The target was a BFN domain-containing protein from Eggerthellaceae.

Target sequence: MIPVTVQTLIVSAAPSPSIIVLQPVEEIVQEGKSRIIPIWVGVNEATQMGIALEKARFSRPMTHDLFLDALTNLDAQIDHVVINDVQGATFFARLTLRQHDRLIDLDARPSDALALAVRQKAPIYIEEDVLERASFPYVLRRTEPEASEAELSEFKKFLEGLAPEDFEG

Starting nanobody, numbered sequentially along the chain: EVQLQESGGGLVQAGGSLRLSCAASGRTLRNYAMGWFRQAPGKEREFVAEIIWIIDATYYADSVKGRFTISRDNAKNTVYLQMNSLKPEDTAVYYCAASGYDGGIKIYWGQGTQVTVSS

In silico complex, binder last:
């Protein structure tokens, strides 16, 4: 399993699909080269991911927040998410819960699994064969003043959660 | 914040061609879906074409497939709409749009450019 993070979210203003863009964690800290994994989602799923990325709190309860509250009240938490298969343009996810010493695997839409993982800061992985089959080669180029504050904040938070040895080159 | 400026509209005869441009300023477009929409008098704004900048993926409305081509120029931070085999029903105001995550889910619109196709 390869660790990945949500690099960005592209929300289409058209009937076209929106995209959750994943990136291997190890490749974020390497200048000049990266791979990305585009996960195609509908506009409603993209909206839920945007809410998760902003850590938005609402006057009305969100289904994902209710789901996480239910897990907590059952002494459970998200252990990790894996993007474990791709068939055509359709990706599949496994959501693994931990309840005491028990691991519980759930089949989940990638959009739900990723949004829940982002909300709870759970690790996200991709299977190596899925990464090889579905990634795009992409050269990362940062244009200094053009990175959004949200993208920088999320990137910094992710880096702060890694052990120091994760950055040795 | 993204600012969009369209250009290239005008009057053209049926069967003719026209190229629209949309220059963006303020931010790079890598995290955006860029597109063209159009609105004819008395009708709702409709989707024409879209490009997902980061992966260079393109999408078209059925009514323009095979006639219109959307493209981008990274160096100029610009999106183009090449319109060929124009028909009178293509007459509309064409709007450029940028959609994506920018401290929240945002959609930015240009001011529009008139395209008129005479028979």
């Amino acid at each position: 399993m390869i660790p990945v993070t949500v690099q960005t979210l592209i929300v289409s203003a058209a009937p076209s699909p929106s995209i959750i863009v994943l990136q291997p964690v190890e490749e974020i800290v390497q200048e000049g080269k990266s791979r990305i994994i585009p996960i195609w989602v509908g506009v409603n799923e993209a909206t839920q991911m945007g809410i998760a990325l902003e850590k938005a709190r609402f006057s009305r309860p969100m289904t994902h927040d209710l789901f996480l509250d239910a897990l907590t009240n059952l002494d459970a938490q998200i252990d990790h998410v894996v993007i474990n298969d791709v068939q055509g343009a359709t990706f599949f996810a496994r959501l693994t819960l931990r309840q005491h010493d028990r691991l519980i695997d759930l089949d989940a839409r990638p959009s739900d699994a990723l949004a829940l993982a982002v909300r709870q800061k759970a690790p996200i992985y991709i299977e190596e064969d899925v990464l090889e089959r579905a990634s795009f080669p992409y050269v990362l180029r940062r244009t200094e003043p053009e990175a959004s504050e949200a993208e920088l904040s999320e990137f910094k938070k992710f880096l702060e959660g890694l052990a120091p040895e994760d950055f040795e080159g | 914040e993204v600012q969009l400026q369209e250009s290239g509209g005008g009057l053209v005869q049926a069967g003719g061609s026209l190229r629209l441009s949309c220059a963006a300023s303020g931010r790079t477009l890598r995290n955006y879906a860029m597109g063209w929409f159009r609105q004819a008098p008395g009708k709702e704004r409709e989707f024409v074409a879209e490009i997902i900048w980061i992966i260079d993926a393109t999408y078209y409305a059925d009514s323009v497939k095979g006639r219109f081509t959307i493209s981008r120029d990274n160096a100029k931070n610009t999106v183009y709409l090449q319109m060929n085999s124009l028909k009178p029903e293509d007459t509309a105001v064409y709007y450029c749009a940028a959609s994506g995550y920018d401290g929240g889910i945002k959609i930015y619109w240009g001011q529009g450019t008139q395209v008129t196709v005479s028979s």

All structures and binding changes described here were computed, and none was confirmed by measurement.

The first mutant carried S99L and Y101H in the nanobody's CDR3. Ser99 had hydrogen-bonded to the backbone of target Val11 and Ala13, while Tyr101 lay against target Leu9, Gly50, Leu53 and Glu54. The pair was predicted to bind far worse than the start. No reliable pose emerged, but leucine may have crowded a tight spot, and histidine offered less hydrophobic surface than tyrosine.

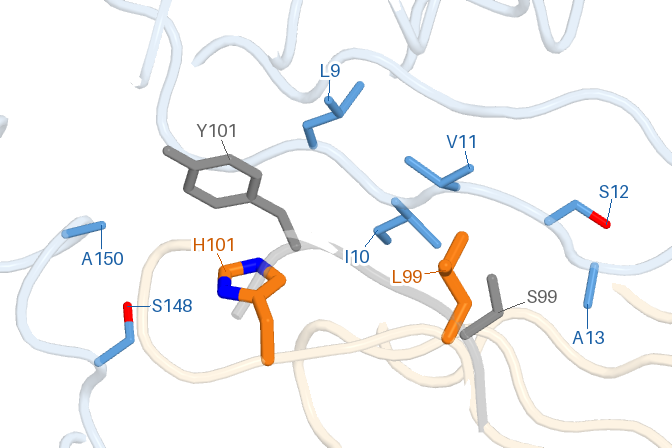
Y101H and S99L on the earlier pose near target Leu9, Val11 and Ala13, with old side chains gray, new ones orange and target residues blue. These views use one predicted model apiece and draw its polar contacts as dashes; only those that persist from model to model count as bonds in the text.

N31T and G103I were also made on the starting design, where Asn31 rested on target Thr8 and Gly103 grazed target Glu54. The modelled interaction got much weaker, and the binder could not be placed with confidence. Both new side chains branch close to the backbone, which might have strained their loops.

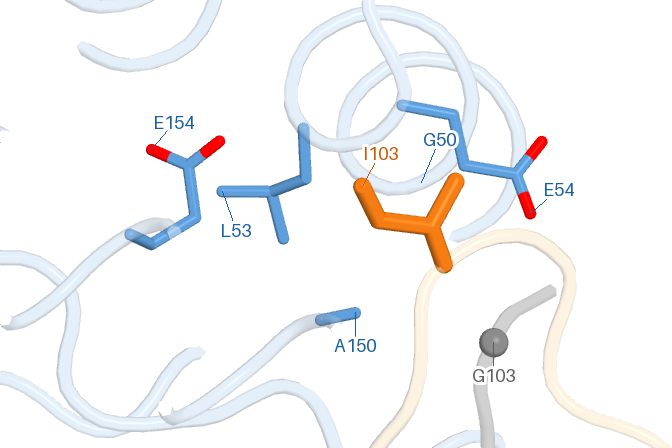
G103I on the earlier pose, beside target Gly50, Leu53 and Glu54.

In CDR1, T28I and Y32S replaced a threonine with no consistent target contact and a tyrosine that only brushed target Ile10. This mutant was far inferior to the start by the score and gave no dependable pose. Such sparse contacts did not explain the drop, though Tyr32 may have supported the shape of the loops.

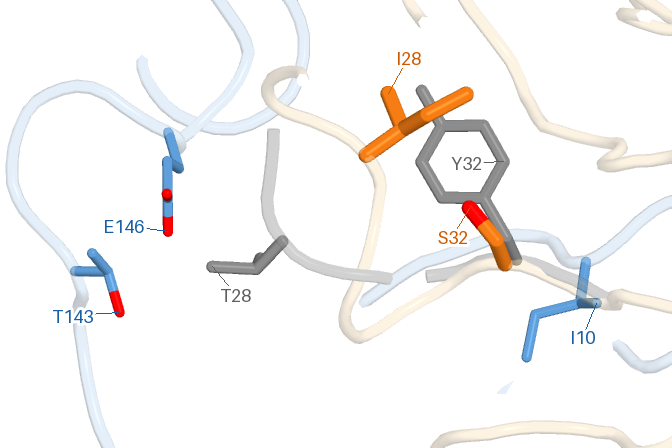
T28I and Y32S on the earlier pose, with target Ile10, Thr143 and Glu146.

Next came I54L and I55F in CDR2. Ile54 had touched target Ile10, Ile36 and Tyr138, and Ile55 had touched target Ile19, Ile36 and Trp40. The mutations were predicted to strengthen binding, and this became the best design so far.

The binder shifted on the target. Leu54 stayed against target Ile10 and Tyr138, while Phe55 reached target Ile10, Ile19, Ile36, Phe155 and Leu159. Binder Thr58 also gained hydrogen bonds to target Glu160. A broad nonpolar ring plausibly covered this hydrophobic patch more fully than isoleucine, although neither mutation was tested alone.

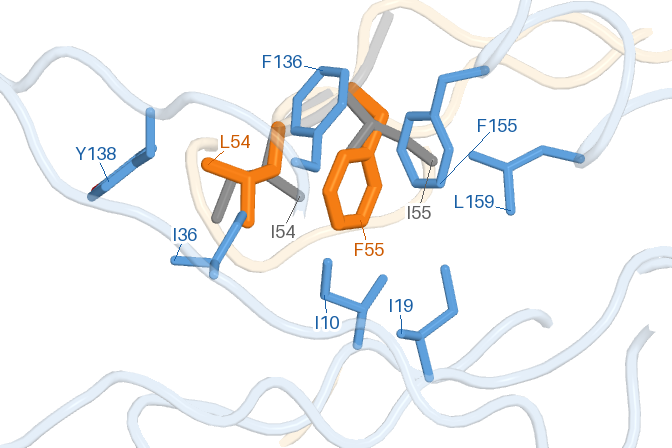
I55F and I54L near target Ile10, Ile19, Ile36 and Tyr138, with the old binder laid onto the new pose.

A57I and Y101W were added to that design. Ala57 touched target Leu159, and Tyr101 still lay across target Leu9, Gly50, Leu53 and Glu54, with a hydrogen bond to the Glu54 backbone. The modelled interaction got stronger, and both mutations were carried forward.

Ile57 spanned target Trp40 and Leu159. Trp101 gave up target Leu53 but added Val11, Thr47 and Ile51, and hydrogen-bonded to Glu54. Its indole seemed suited to this spot between a strand and a helix, pairing a wide nonpolar face with a hydrogen-bond donor. Meanwhile, binder Phe55 traded target Phe155 and Leu159 for Val21 and Pro38, so the gain may have had several sources.

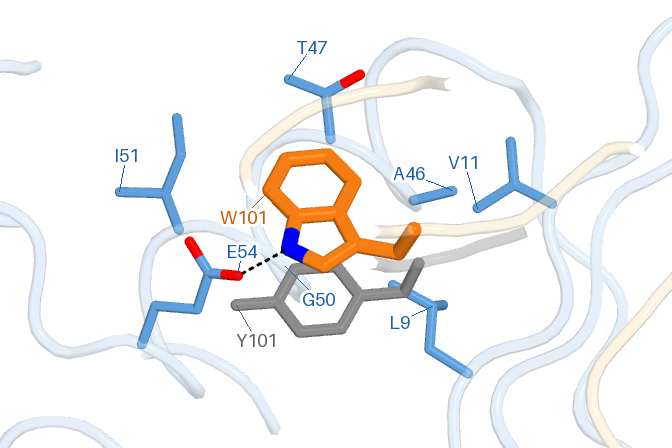
Y101W among target Leu9, Val11, Thr47, Ile51 and Glu54.

S99H and G103A enlarged two small CDR3 residues. Ser99 was bonded to the backbone of target Val11 and Ala13, and the Gly103 backbone to target Glu54. The mutant was predicted to bind worse than the best design so far. Ala103 preserved its bond, but His99 merely leaned on target Ala13, and the binder's framework residues Phe37 and Phe47 lost contact with target Ala14. The bulky ring may have nudged that target loop out of place.

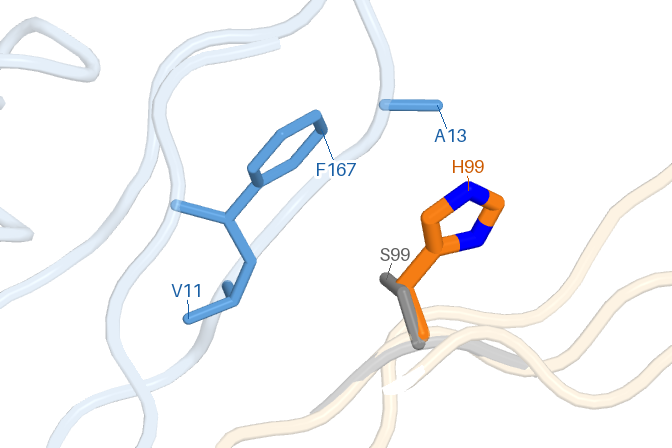
S99H beside target Val11 and Ala13, with the old binder laid onto the new pose.

Another mutant combined Y59S with W101R. Tyr59 had rested on target Ser16 and Pro17, and Trp101 had filled the space around target Leu9, Val11 and Ile51. Predicted binding weakened sharply, with no trustworthy pose to inspect. Arginine might look like a good partner for target Glu54, but the site was largely nonpolar, and a flexible charged chain was probably a poor substitute for the indole.

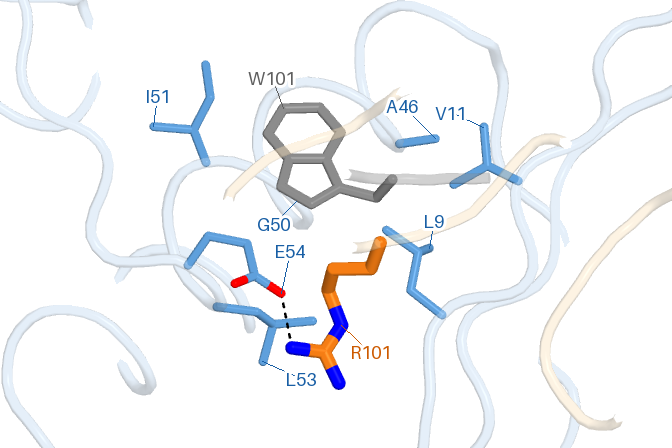
W101R with target Leu9, Val11, Ile51 and Glu54.

E50Y, I57V and Y59F changed CDR2 together. Glu50 hydrogen-bonded to target Ser12 and Ser16, Ile57 touched target Trp40 and Leu159, and Tyr59 touched target Ser16 and Pro17. By the score, the result was far inferior to the best design so far.

Tyr50 sat against both serines without bonding to them, Val57 exchanged target Trp40 for Lys156, and Phe59 kept the tyrosine's contacts. Losing a carboxylate that could accept bonds from the serines was a likely cost, though binder Leu54 also came away from target Val21 and Ile36.

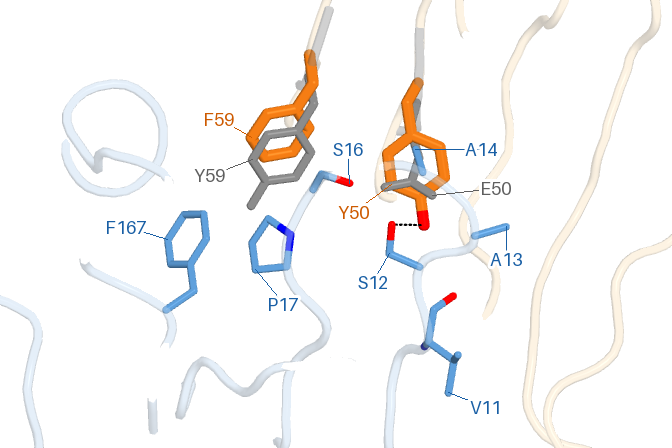
E50Y and Y59F along target Ser12, Ala14, Ser16 and Pro17.

R30Y and Y59T replaced an arginine hydrogen-bonded to target Tyr138 and the tyrosine on target Ser16 and Pro17. Predicted binding was essentially unchanged, and the mutations were not kept. Tyr30 lay against target Arg141, while Thr59 formed a hydrogen bond to target Ser16. Either both positions were fairly tolerant, or gains and losses cancelled.

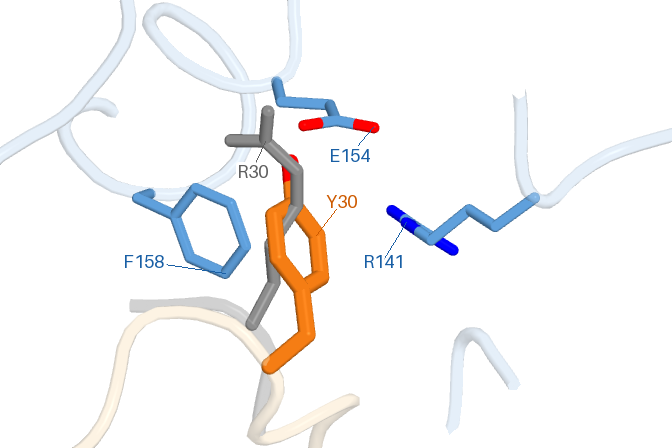
R30Y near target Arg141, Glu154 and Phe158, with the old binder laid onto the new pose.

D56G, S99A and G100I followed. Asp56 formed a salt bridge with target Lys156, Ser99 bonded to the backbone of target Val11 and Ala13, and Gly100 skimmed target Val11. This mutant was predicted to bind better and became the best design so far.

Ala99 nestled against target Ser12 and Ala13, and binder Glu50 gained a bond to the Ala13 backbone, perhaps compensating for the lost serine hydroxyl. Gly56 and Ile100 hardly reached the target, so any benefit from them may have come through loop shape. The contacts did not fully explain the gain, since the salt bridge was gone and binder Asp102 now sat near the similarly charged target Glu54.

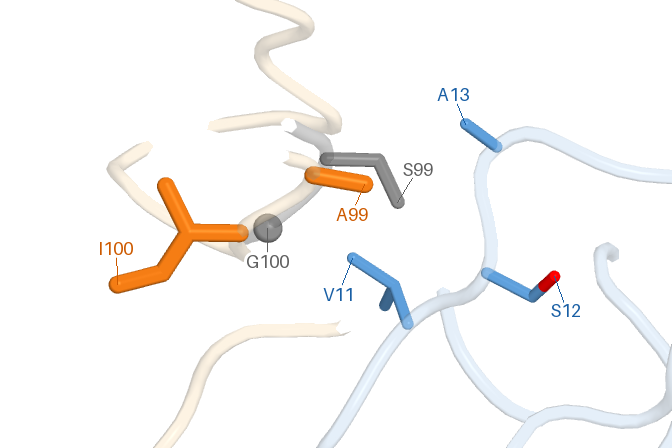
S99A and G100I next to target Val11, Ser12 and Ala13.

On this new background, L54F was paired with the reversion A99S. Leu54 touched target Ile10, Val21, Ile36 and Tyr138, and Ala99 touched target Ser12 and Ala13. The modelled interaction got weaker. Phe54 reached target Pro145 but lost Val21 and Ile36, suggesting that the ring fitted less snugly than leucine. Ser99 recovered its bonds to the target backbone while giving up alanine's close packing.

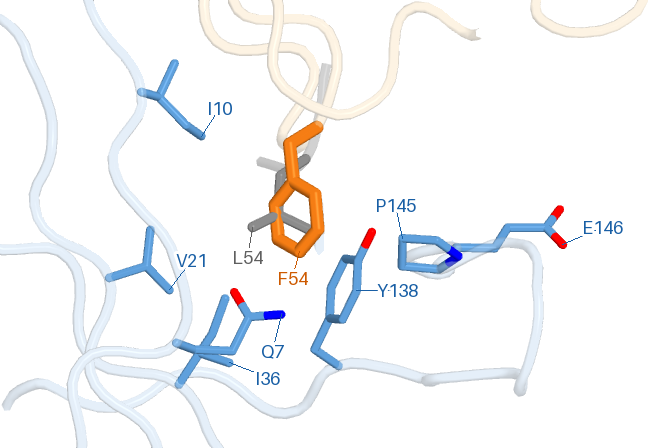
L54F among target Ile10, Val21, Ile36, Tyr138 and Pro145.

I100M and I105V both concerned target Val11, which Ile100 grazed and Ile105 pressed against. The mutant was inferior by the score. Met100 and Val105 made much the same contacts as their predecessors, and the one visible loss was a hydrogen bond from binder Arg30 to target Gln7. The local contacts left this result unexplained.

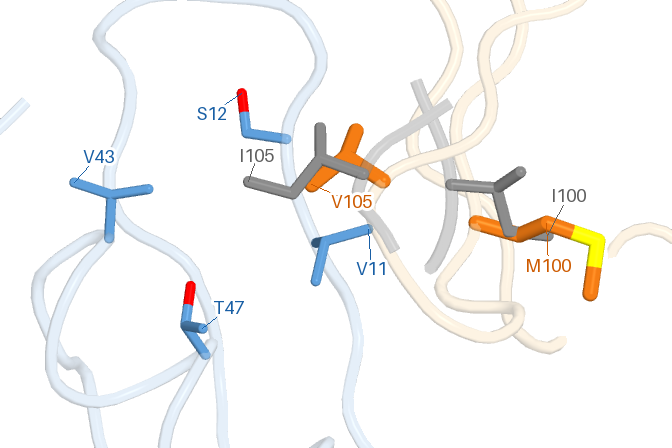
I105V and I100M near target Val11, Val43 and Thr47.

N31T, W53Y and W101K altered all three CDRs. Asn31 hydrogen-bonded to target Thr8, Trp53 had no lasting target contact, and Trp101 lay between target Leu9 and the helix bearing Ile51 and Glu54. The combination was predicted to weaken binding greatly, and its pose was uncertain. As with arginine earlier, a positive charge at binder position 101 apparently could not replace a large ring, though the other mutations may have contributed.

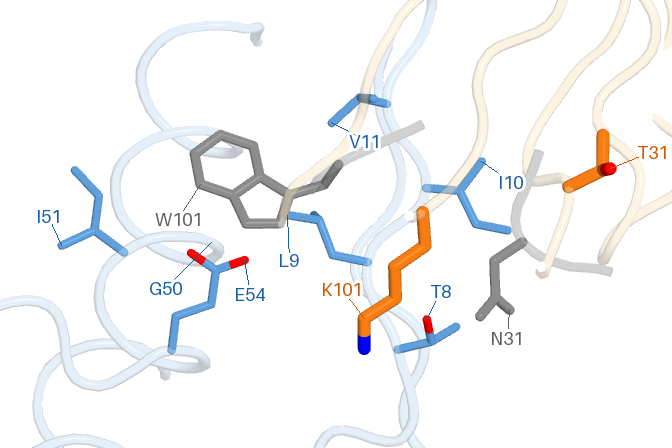
W101K and N31T on the earlier pose, with target Thr8, Leu9, Ile51 and Glu54.

F55Y came next, together with I107F. Phe55 sat among target Ile10, Ile19, Val21, Ile36 and Pro38, and Ile107 touched target Ala13. The mutant was predicted to bind far worse and yielded no convincing complex. Burying a hydroxyl among nonpolar side chains is usually costly, which may have counted against Tyr55, and Phe107 could also have crowded the target loop.

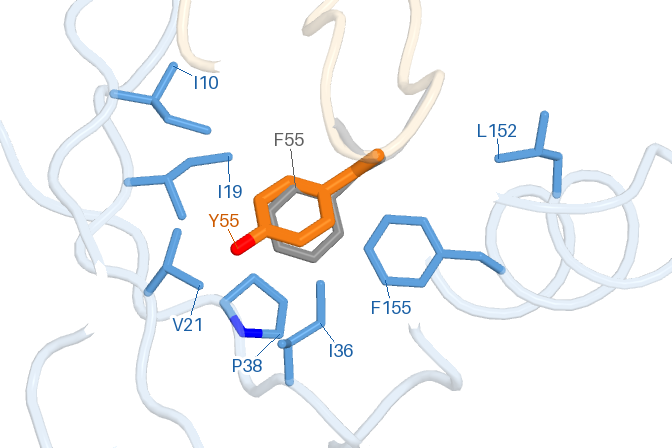
F55Y on the earlier pose, among target Ile10, Ile19, Val21, Ile36 and Pro38.

Y32F, F55L and Y59M replaced three aromatic residues. Tyr32 brushed target Ile10, Phe55 occupied its hydrophobic patch, and Tyr59 covered target Ser16 and Pro17. The modelled interaction was weaker than that of the best design so far. Leu55 retained only target Ile36, Met59 retained only target Ser16, and Phe32 made no stable contact. Leucine was probably too small to stand in for the ring, although the cost could have been shared.

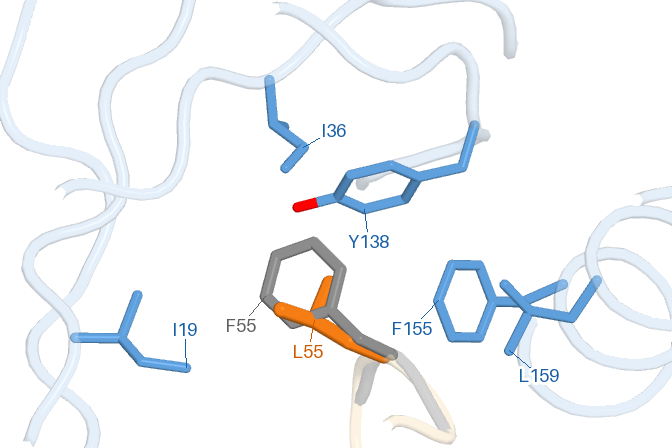
F55L near target Ile19, Ile36 and Phe155, with the old binder laid onto the new pose.

R30K was then combined with F55Y. Arg30 hydrogen-bonded to target Gln7 and Tyr138, while Phe55 lay on the target strands around Ile10, Ile19 and Ile36. This mutant was far inferior by the score.

Lys30 found no regular partner. Tyr55 touched target Val21, Ile36 and Tyr138 but left Ile10, Ile19 and Pro38, and neighbouring binder Leu54 lost contacts too. Since Arg30 had been replaced earlier without a net penalty, and both mutants containing F55Y fared badly, the added hydroxyl was the likelier cause.

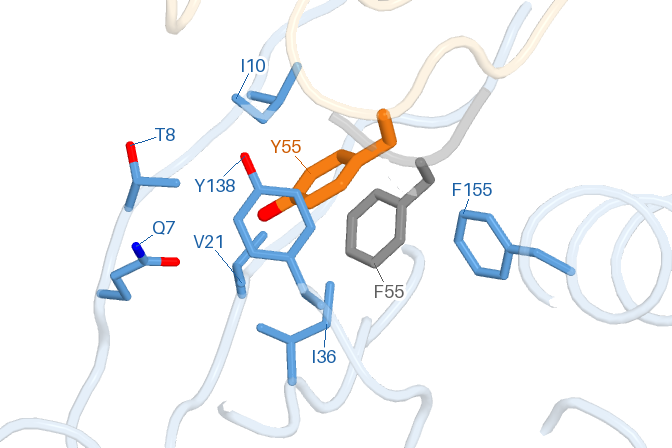
F55Y with target Ile10, Val21, Ile36 and Tyr138.

A99S, I100G and W101Y restored the starting CDR3. Ala99 had touched target Ser12 and Ala13, Ile100 had skimmed target Val11, and Trp101 had bridged target Leu9 and Val11 to the nearby helix. The reversions were predicted to weaken binding substantially.

Ser99 bonded to the target backbone again, and Tyr101 hydrogen-bonded to target Gly50 and Glu54 but did not reach Val11, Thr47 or Ile51. The extra hydrogen bonds apparently did not make up for lost nonpolar contact, and Gly100 may also have loosened the loop.

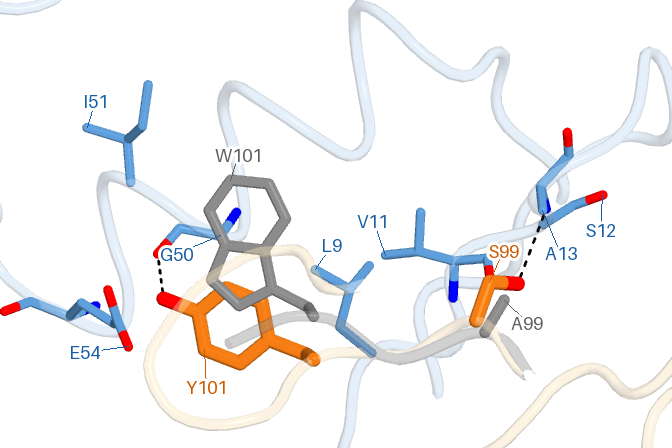
W101Y and A99S with target Leu9, Val11, Ala13, Gly50 and Glu54.

The best design overall carried I54L, I55F, D56G, A57I, S99A, G100I and Y101W. It was predicted to bind far better than the start, and its interface was modelled with moderate confidence.

Final sequence: EVQLQESGGGLVQAGGSLRLSCAASGRTLRNYAMGWFRQAPGKEREFVAEIIWLFGITYYADSVKGRFTISRDNAKNTVYLQMNSLKPEDTAVYYCAAAIWDGGIKIYWGQGTQVTVSS

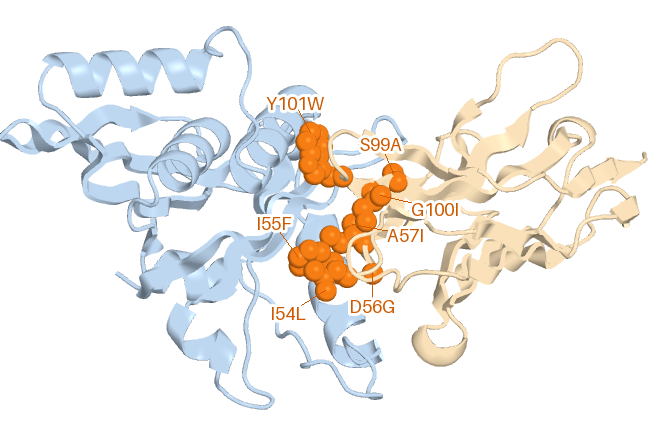
The final complex, with the target pale blue, the binder pale orange and the side chains that differ from the start as orange spheres.

The predictions favored a binder with two hydrophobic anchors. In CDR2, Leu54 and Phe55 covered the target patch formed by Ile10, Ile19, Val21 and Ile36, supported by binder Ile52 and by Ile57 against target Phe155 and Leu159. In CDR3, Trp101 lay between target Leu9 and Val11 and the helix carrying Thr47 and Ile51, with a hydrogen bond to Glu54.

Along the target loop from Ser12 to Pro17, they favored a small residue at binder position 99, with alanine in the best design, and Glu50 as a partner for the target serines. Framework Phe37 and Phe47 cradled the same loop, while binder positions 30 and 59 appeared to allow some variation.

The changes to avoid, by these predictions, were tyrosine or a smaller side chain at binder position 55, a smaller or positively charged one at 101, and added bulk at 50, 54 or 99. Because mutations always came in groups, each preference remained an inference, but broad, well-fitted nonpolar contact generally seemed to count for more than an extra hydrogen bond.